The target was a DUF4176 domain-containing protein from an unclassified Sarcina.

Target sequence: MKYDRLLPIGSVIRIRGGKDLLMIMGCNQVNLQTRQLFDYSGVLYPTGYTDDHHVYIFDHDDIEAVYAVGYLDEESRAFQQEAVMENKKLRTGAMTVDELLGTGRSFDR

Starting nanobody, numbered sequentially along the chain: QVQLVESGGGLVQTGGSLRLSCAASGRSISDFSMGWFRQAPGKEREFVSSIDSGGFFPFYANSVKGRFTISRDNAKNTVYLQMNSLKAEDTAVYYCAAWSPAILRPKSLSQILYWGQGTQVTVSS

The two are predicted to dock like this:
């Protein structure tokens, strides 16, 4: 069971109520219209990215099942540690959404 | 600049069925995730069902799962809620809602961009 860590990019999961699977493609993602933070973005498994209407944002608590965990090595652990720290700062207000957007790492609109 | 108009509400006996419609104007529903919320007297507005813009991820509140079905018709720019096996507890004003196509399940009412005016559903014994 996951507690306060983000799943690695490349993980395959199922959202509560969904029939299809998603592949996680990003973390710390922002809806640009509402400026709200979500833990993940994902695309349909197995087809991947097809267009912006099929890129979804959601939180860890939306995940009902994990079918595969993304590839983990020293590089991905370093990225994941930084992403978890940023997520905590964003959730507590120590980092703003505007600061996150300035990094260029949010892909969701 | 998007208007949502619900219809299909009314009085129905327990065990009966109703089909709610939400007609959108101003923009295509393909630009939005769509869903239904309801509010019974004295209660907070609660999530009922949603469907993403692509139609891949329908969601249902536990209280309606197996009885209600959400669907969409792009040609008519309309979202539907088929309500079967209705119970007294389903009595409420039902509201159509639209929000960002990326958000699968809204976390709060503040994430909703457009609301309809609501349609009354009353289930009597």
């Amino acid at each position: 069971m996951k507690y306060d860590r983000l799943l690695p990019i490349g993980s395959v999961i199922r959202i509560r109520g969904g029939k299809d699977l998603l592949m996680i493609m990003g973390c710390n993602q922002v809806n640009l219209q509402t400026r709200q933070l979500f833990d993940y973005s994902g695309v349909l498994y197995p087809t991947g990215y097809t267009d912006d209407h099929h890129v979804y944002i959601f939180d860890h608590d939306d995940i009902e099942a994990v079918y595969a965990v993304g590839y983990l090595d020293e590089e991905s652990r370093a990225f994941q540690q930084e992403a978890v720290m940023e997520n905590k700062k964003l959730r507590t207000g120590a980092m703003t959404v505007d600061e996150l957007l300035g990094t260029g790492r949010s892909f969701d609109r | 600049q998007v208007q949502l108009v619900e219809s299909g509400g009314g009085l129905v006996q327990t065990g009966g069925s109703l089909r709610l419609s939400c007609a959108a104007s101003g923009r295509s529903i393909s630009d939005f995730s769509m869903g239904w919320f309801r509010q019974a007297p004295g209660k907070e507005r609660e999530f009922v069902s949603s469907i993403d813009s692509g139609g891949f991820f329908p969601f249902y509140a536990n209280s309606v799962k197996g009885r209600f079905t959400i669907s969409r018709d792009n040609a008519k720019n309309t979202v539907y809620l088929q309500m079967n096996s209705l119970k007294a507890e389903d009595t409420a004003v039902y509201y159509c809602a639209a929000w960002s196509p990326a958000i699968l399940r809204p976390k709060s009412l503040s994430q909703i961009l457009y609301w309809g005016q609501g349609t009354q559903v009353t289930v009597s014994s």

All structures and binding outcomes here were computed, and none was checked by experiment.

## Candidate 1: S108G

Following S108G, predicted affinity for the target stayed about level with the starting design. Ser108 in the binder's CDR3 had only grazed the target's Gln36, and glycine made no consistent contact, so little seemed to depend on this side chain. The start remained the running best.

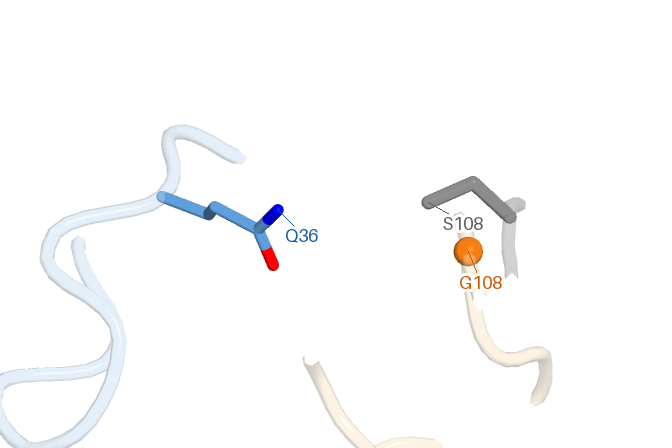
S108G near Gln36, with the old side chain gray, the new one orange and target residues blue. Each close-up shows one of several predicted models, with close polar atoms joined by dashes; the description keeps to bonds found in a majority of the models.

## Candidate 2: S30G

The S30G binder was predicted to bind about as strongly as the running best. Ser30 in CDR1 had just brushed the target's His53. The glycine variant could not be placed reliably, leaving its contacts uncertain, and the swap was not kept.

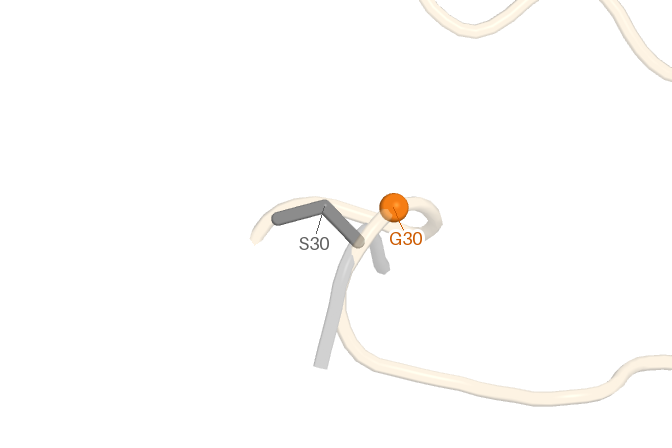
S30G, with no target residue near enough to draw.

## Candidate 3: K107D

With K107D, the complex was predicted to form less readily. Lys107 in CDR3 had lain against the target's Asp59 and formed salt bridges with it and Asp62. No dependable structure emerged for the variant, but a negative charge facing this acidic patch probably turned attraction into repulsion. Lysine stayed.

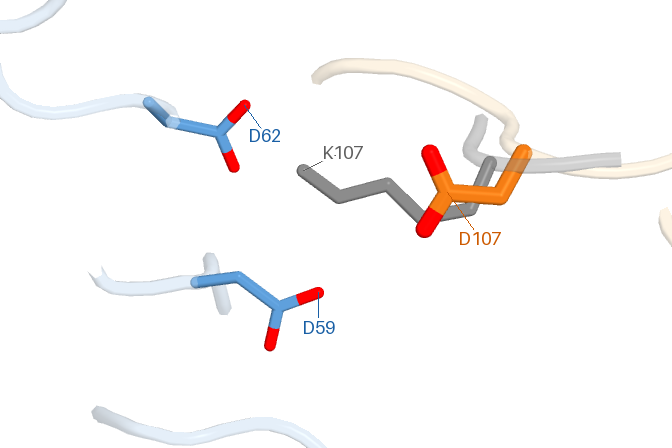
K107D beside the target's Asp59 and Asp62.

## Candidate 4: F56R

Predicted affinity increased following F56R. Phe56 in CDR2 had rested on the target's Leu44. Arginine, which has a long aliphatic stem, kept that contact and also reached the target's Asp20, packing against it and forming a salt bridge. That apparently outweighed the binder's Asp52 losing its hydrogen bond and packing with target Tyr56. This became the running best.

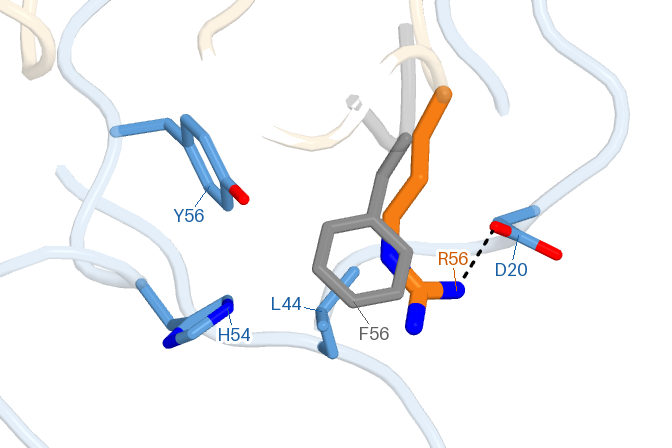
F56R among the target's Asp20, Leu44, His54 and Tyr56.

## Candidate 5: L104W

The L104W candidate was predicted to bind far more weakly than the running best. Leu104 in CDR3 had nestled against a hydrophobic cluster of the target's Ile15, Tyr56 and Phe58. Tryptophan gave no trustworthy binding geometry, plausibly because its indole was too bulky for the space. The swap was dropped.

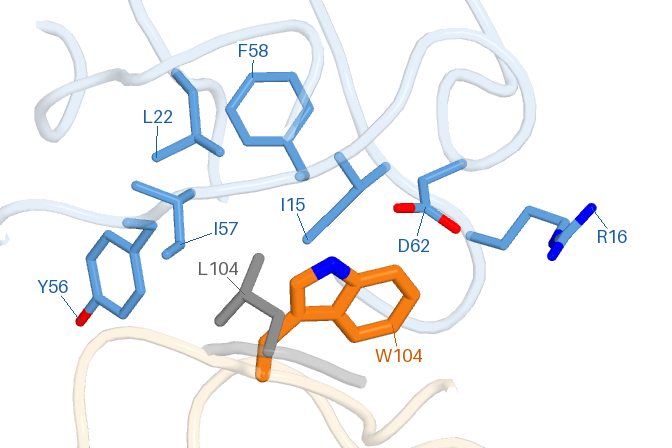
L104W with nearby target residues, including Ile15, Tyr56 and Phe58.

## Candidate 6: A102S

Upon A102S, the modelled complex formed about as readily. Ala102 in CDR3 had packed against the target's Ile57 and shared a backbone hydrogen bond with it. Serine kept the bond but leaned on target Arg109 instead, while the binder's Leu113 lost touch with target Gln33. The main-chain bond seemed to matter more than the small side chain. Alanine stayed.

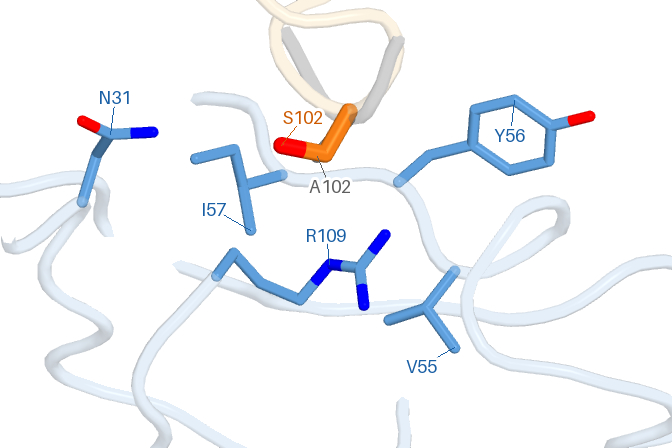
A102S near the target's Asn31, Val55, Tyr56, Ile57 and Arg109.

## Candidate 7: F57L+S100D

Following F57L+S100D, predicted affinity rose above that of the running best. Phe57 in CDR2 had spread across the target's Ile15, Asp20, Leu22, Leu44 and Tyr56, and the smaller leucine held on to Leu22, Leu44 and Tyr56. In CDR3, Ser100 was by then only skimming target Asn31, whereas aspartate, a good acceptor for an amide, hydrogen-bonded to it.

Elsewhere, the binder's Phe59 settled against target Arg16, and its Tyr60 gained a backbone hydrogen bond to Arg16 and contact with Gly17. Binder Leu113 came away from target Gln33. Neither swap was tried alone, so the credit could not be divided. Both were carried forward.

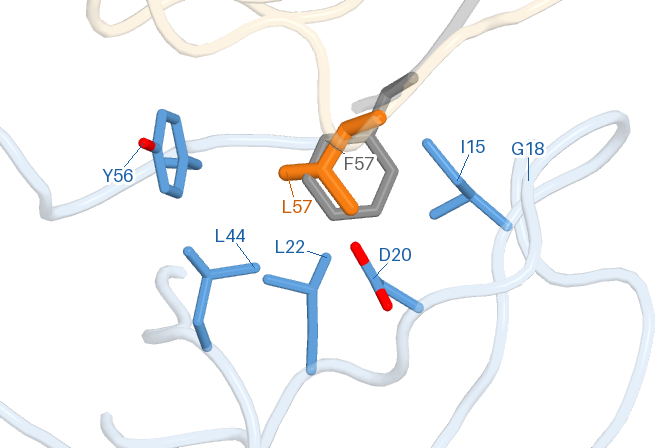
The F57L swap among the target's Ile15, Gly18, Asp20, Leu22, Leu44 and Tyr56.

## Candidate 8: L104I

With L104I, the binder was predicted to bind far more strongly than the running best. Like leucine, isoleucine packed against the target's Ile15, Tyr56 and Phe58 and made a backbone hydrogen bond with Ile57. The only addition was framework Lys65 touching target Glu64, which hardly explained so large a gain. Isoleucine's β-branched shape may have fitted more snugly or favored an extended backbone beside the target's strand. This became the running best.

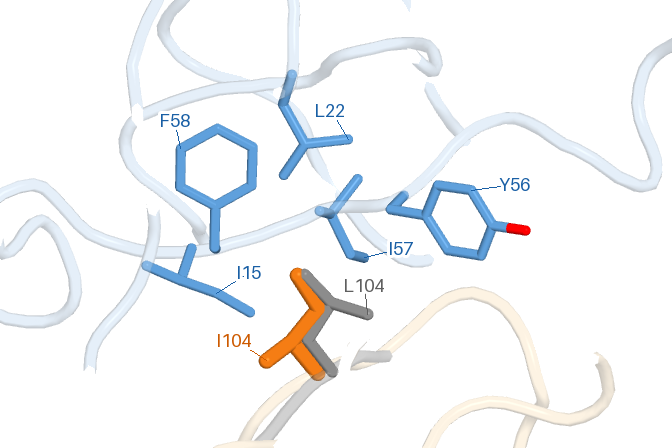
L104I against the target's Ile15, Leu22, Tyr56, Ile57 and Phe58.

## Candidate 9: A102S

When A102S was made on this newer background, the complex was predicted to form about as readily as before. Alanine and serine both made the backbone hydrogen bond with target Ile57, and the hydroxyl added no contact. The running best was unchanged.

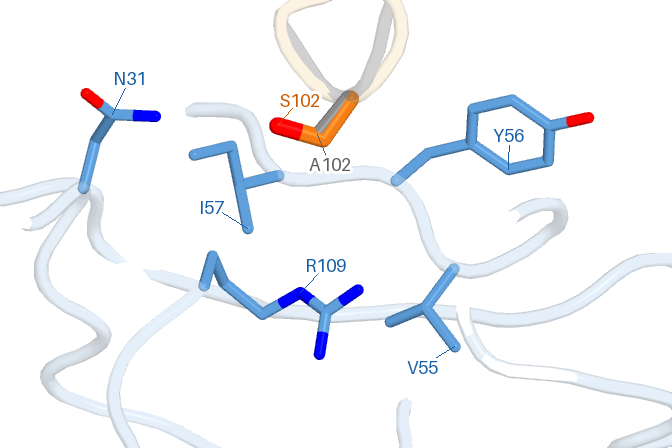
A102S alongside the target's Val55, Tyr56 and Ile57, with Asn31 and Arg109 nearby.

## Candidate 10: F59D

Predicted affinity fell sharply following F59D. Phe59 in CDR2 had covered the target's Ile15, Arg16 and Asp62. Aspartate kept only Arg16, with which it formed a salt bridge. Meanwhile the binder's Tyr60 and Asn62 lost their hydrogen bonds to Arg16, and its Arg105 ended up near that like charge. The new ion pair apparently could not repay the lost ring packing and hydrogen bonds, so phenylalanine stayed.

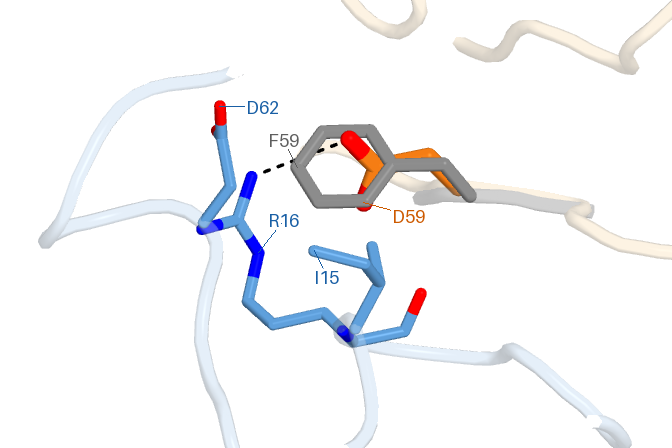
F59D beside the target's Ile15, Arg16 and Asp62.

## Candidate 11: S28T

The S28T binder was expected to bind about as strongly as the running best. Neither serine nor threonine at this CDR1 position made lasting contact with the target, so the extra methyl group likely had nothing to act on. It was not kept.

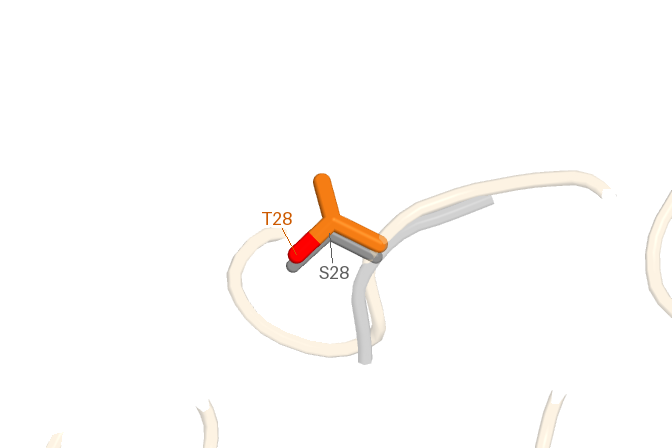
S28T, with no target residue within drawing range.

## Candidate 12: P58S

Upon P58S, the modelled complex formed far less readily. Pro58 in CDR2 had sat against the target's Gly18, while serine only brushed Gly17 and Gly18. Its binder neighbors also lost packing: Arg56 with target Asp20, Leu57 with Leu22, and Phe59 with Arg16. Phe59 moved onto the target's glycines, and binder Asp52 regained contact with target Tyr56. Proline's rigid ring had probably held the loop in a shape that served its neighbors, and it was retained.

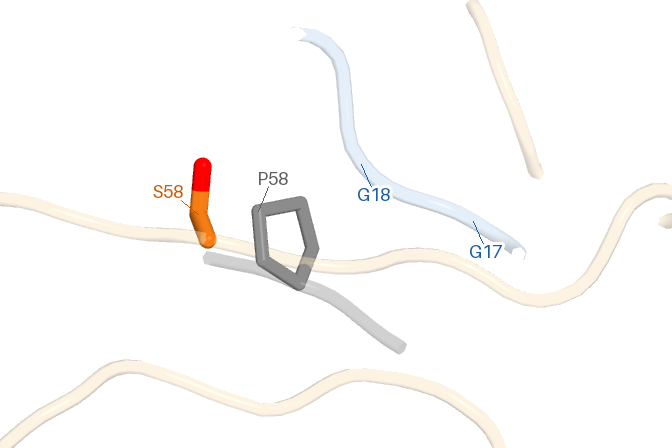
P58S next to the target's Gly17 and Gly18.

## Candidate 13: Q111E

Predicted affinity was roughly maintained following Q111E. Gln111 in CDR3 had hydrogen-bonded to the target's Thr34 and lain against Thr34 and Gln36. The similarly shaped glutamate did the same, suggesting that this polar site was indifferent to the added charge. Glutamine stayed.

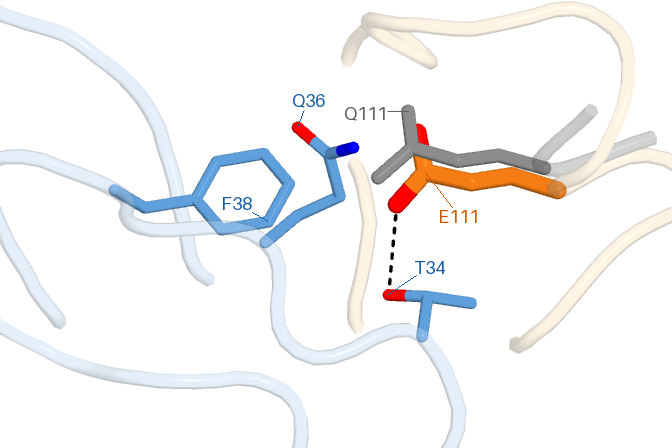
Q111E near the target's Thr34, Gln36 and Phe38.

## Candidate 14: P101G+A102S

The P101G+A102S candidate was predicted to bind more weakly than the running best. Proline and glycine at 101 both made only glancing contact with target Tyr56, and Ser102 kept the backbone bond to target Ile57, so the contacts did not explain the drop. Since A102S alone had been neutral on this background, P101G was the likelier cause, perhaps by loosening CDR3. Neither swap was kept.

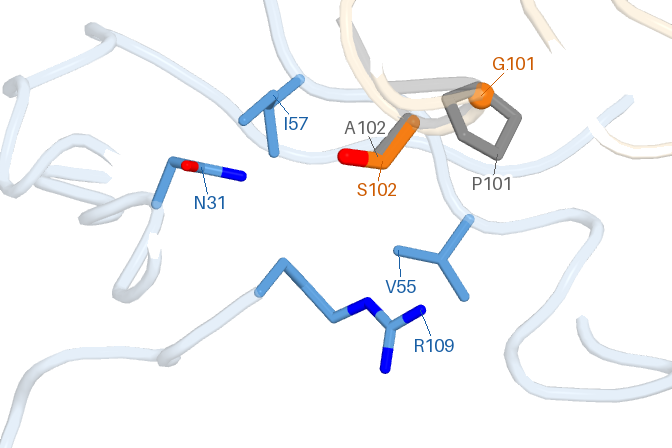
P101G+A102S near the target's Asn31, Val55, Ile57 and Arg109.

## Candidate 15: I104F

With I104F, the complex was predicted to form far less readily. Ile104 had combined packing against the target's Ile15, Tyr56 and Phe58 with a backbone bond to Ile57, while the phenylalanine variant had no reliable placement. Together with the tryptophan result, this suggested too little room for an aromatic ring. The swap was discarded.

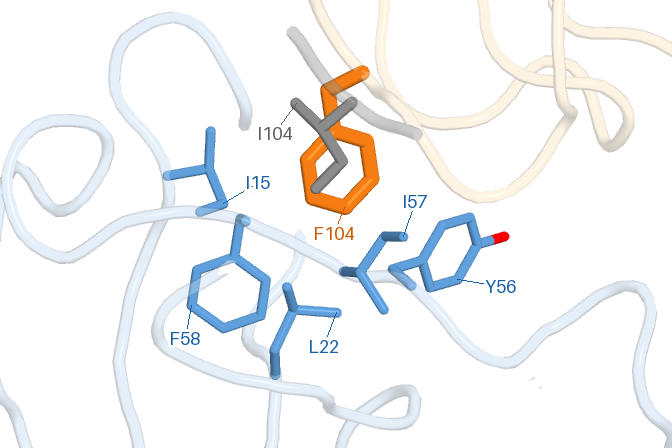
I104F among the target's Ile15, Leu22, Tyr56, Ile57 and Phe58.

## Candidate 16: I104S

Following I104S, predicted affinity dropped far below that of the running best. This variant also lacked a credible bound structure. Small, polar serine presumably left the space by the target's Ile15, Tyr56 and Phe58 unfilled, so the site seemed to need nonpolar bulk within narrow limits. Isoleucine stayed.

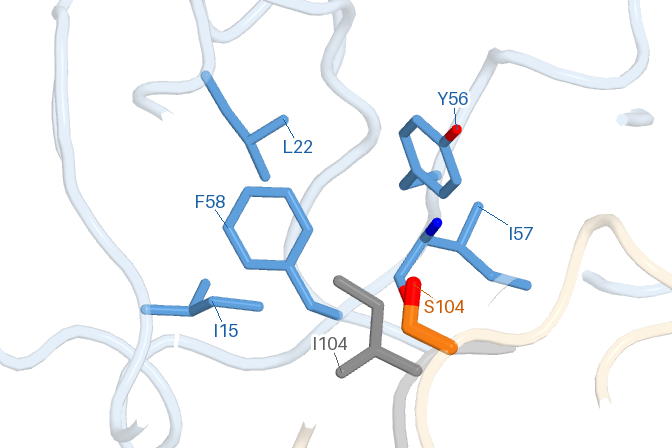
I104S facing the target's Ile15, Leu22, Tyr56, Ile57 and Phe58.

## Candidate 17: R105L

The R105L binder was predicted to bind far more weakly than the running best. Arg105 in CDR3 had formed salt bridges with the target's Asp59 and Asp62, and leucine instead packed against target Ile15 and Arg16. Around CDR2, the binder's Phe59 gained contact with target Gly17 and Gly18, and its Tyr60 made a backbone bond with Gly17. However, binder Arg56 lost its packing and salt bridge with target Asp20, and Leu57 left target Leu22. The new hydrophobic contacts apparently could not replace the charge pairing, and arginine was kept.

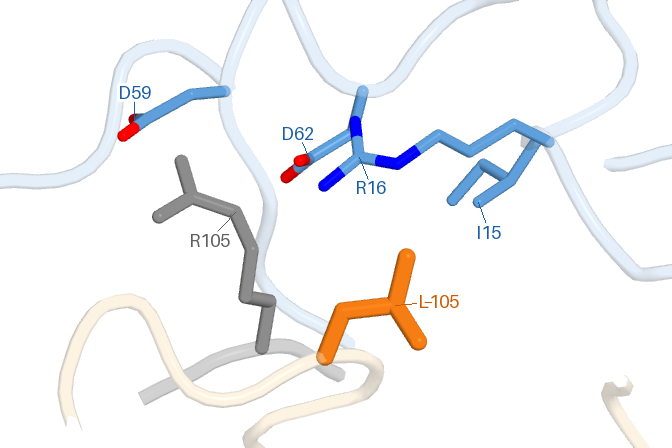
R105L among the target's Ile15, Arg16, Asp59 and Asp62.

## The best design and what the predictions favored

Candidate 8, carrying F56R+F57L+S100D+L104I, was best overall. It was predicted to bind far more strongly than the start, with a confidently modelled interface.

Final sequence: QVQLVESGGGLVQTGGSLRLSCAASGRSISDFSMGWFRQAPGKEREFVSSIDSGGRLPFYANSVKGRFTISRDNAKNTVYLQMNSLKAEDTAVYYCAAWDPAIIRPKSLSQILYWGQGTQVTVSS

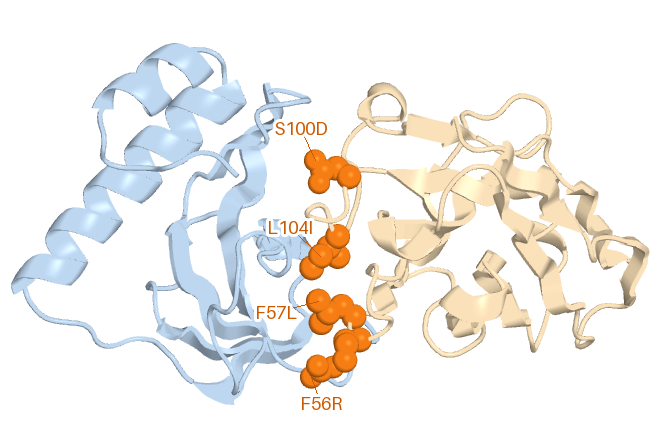
The final complex, with the target pale blue, the binder pale orange and side chains changed from the start as orange spheres.

In CDR3, the predictions favored a medium-sized aliphatic residue at 104, best of all isoleucine, against the target's Ile15, Tyr56 and Phe58. Around it, binder positions 102 and 104 made backbone bonds to target Ile57, and Ile103 lay against target Phe38 and Ile57. Positive side chains at 105 and 107 suited the acidic patch of target Asp59 and Asp62.

In CDR2, they favored arginine at 56 for the target's Asp20, proline at 58, and phenylalanine at 59 over target Ile15 and Arg16, with framework Tyr60 and Asn62 hydrogen-bonding to that arginine. Leu57 on the target's Leu22, Leu44 and Tyr56, and Asp100 bonded to its Asn31, were favored as a pair.

The conservative or glycine swaps tried at binder positions 28, 30, 102, 108 and 111 made little predicted difference. The changes to avoid were aromatic or small polar residues at 104, leucine at 105, aspartate at 59 or 107, and loss of the proline at 58 or, probably, at 101.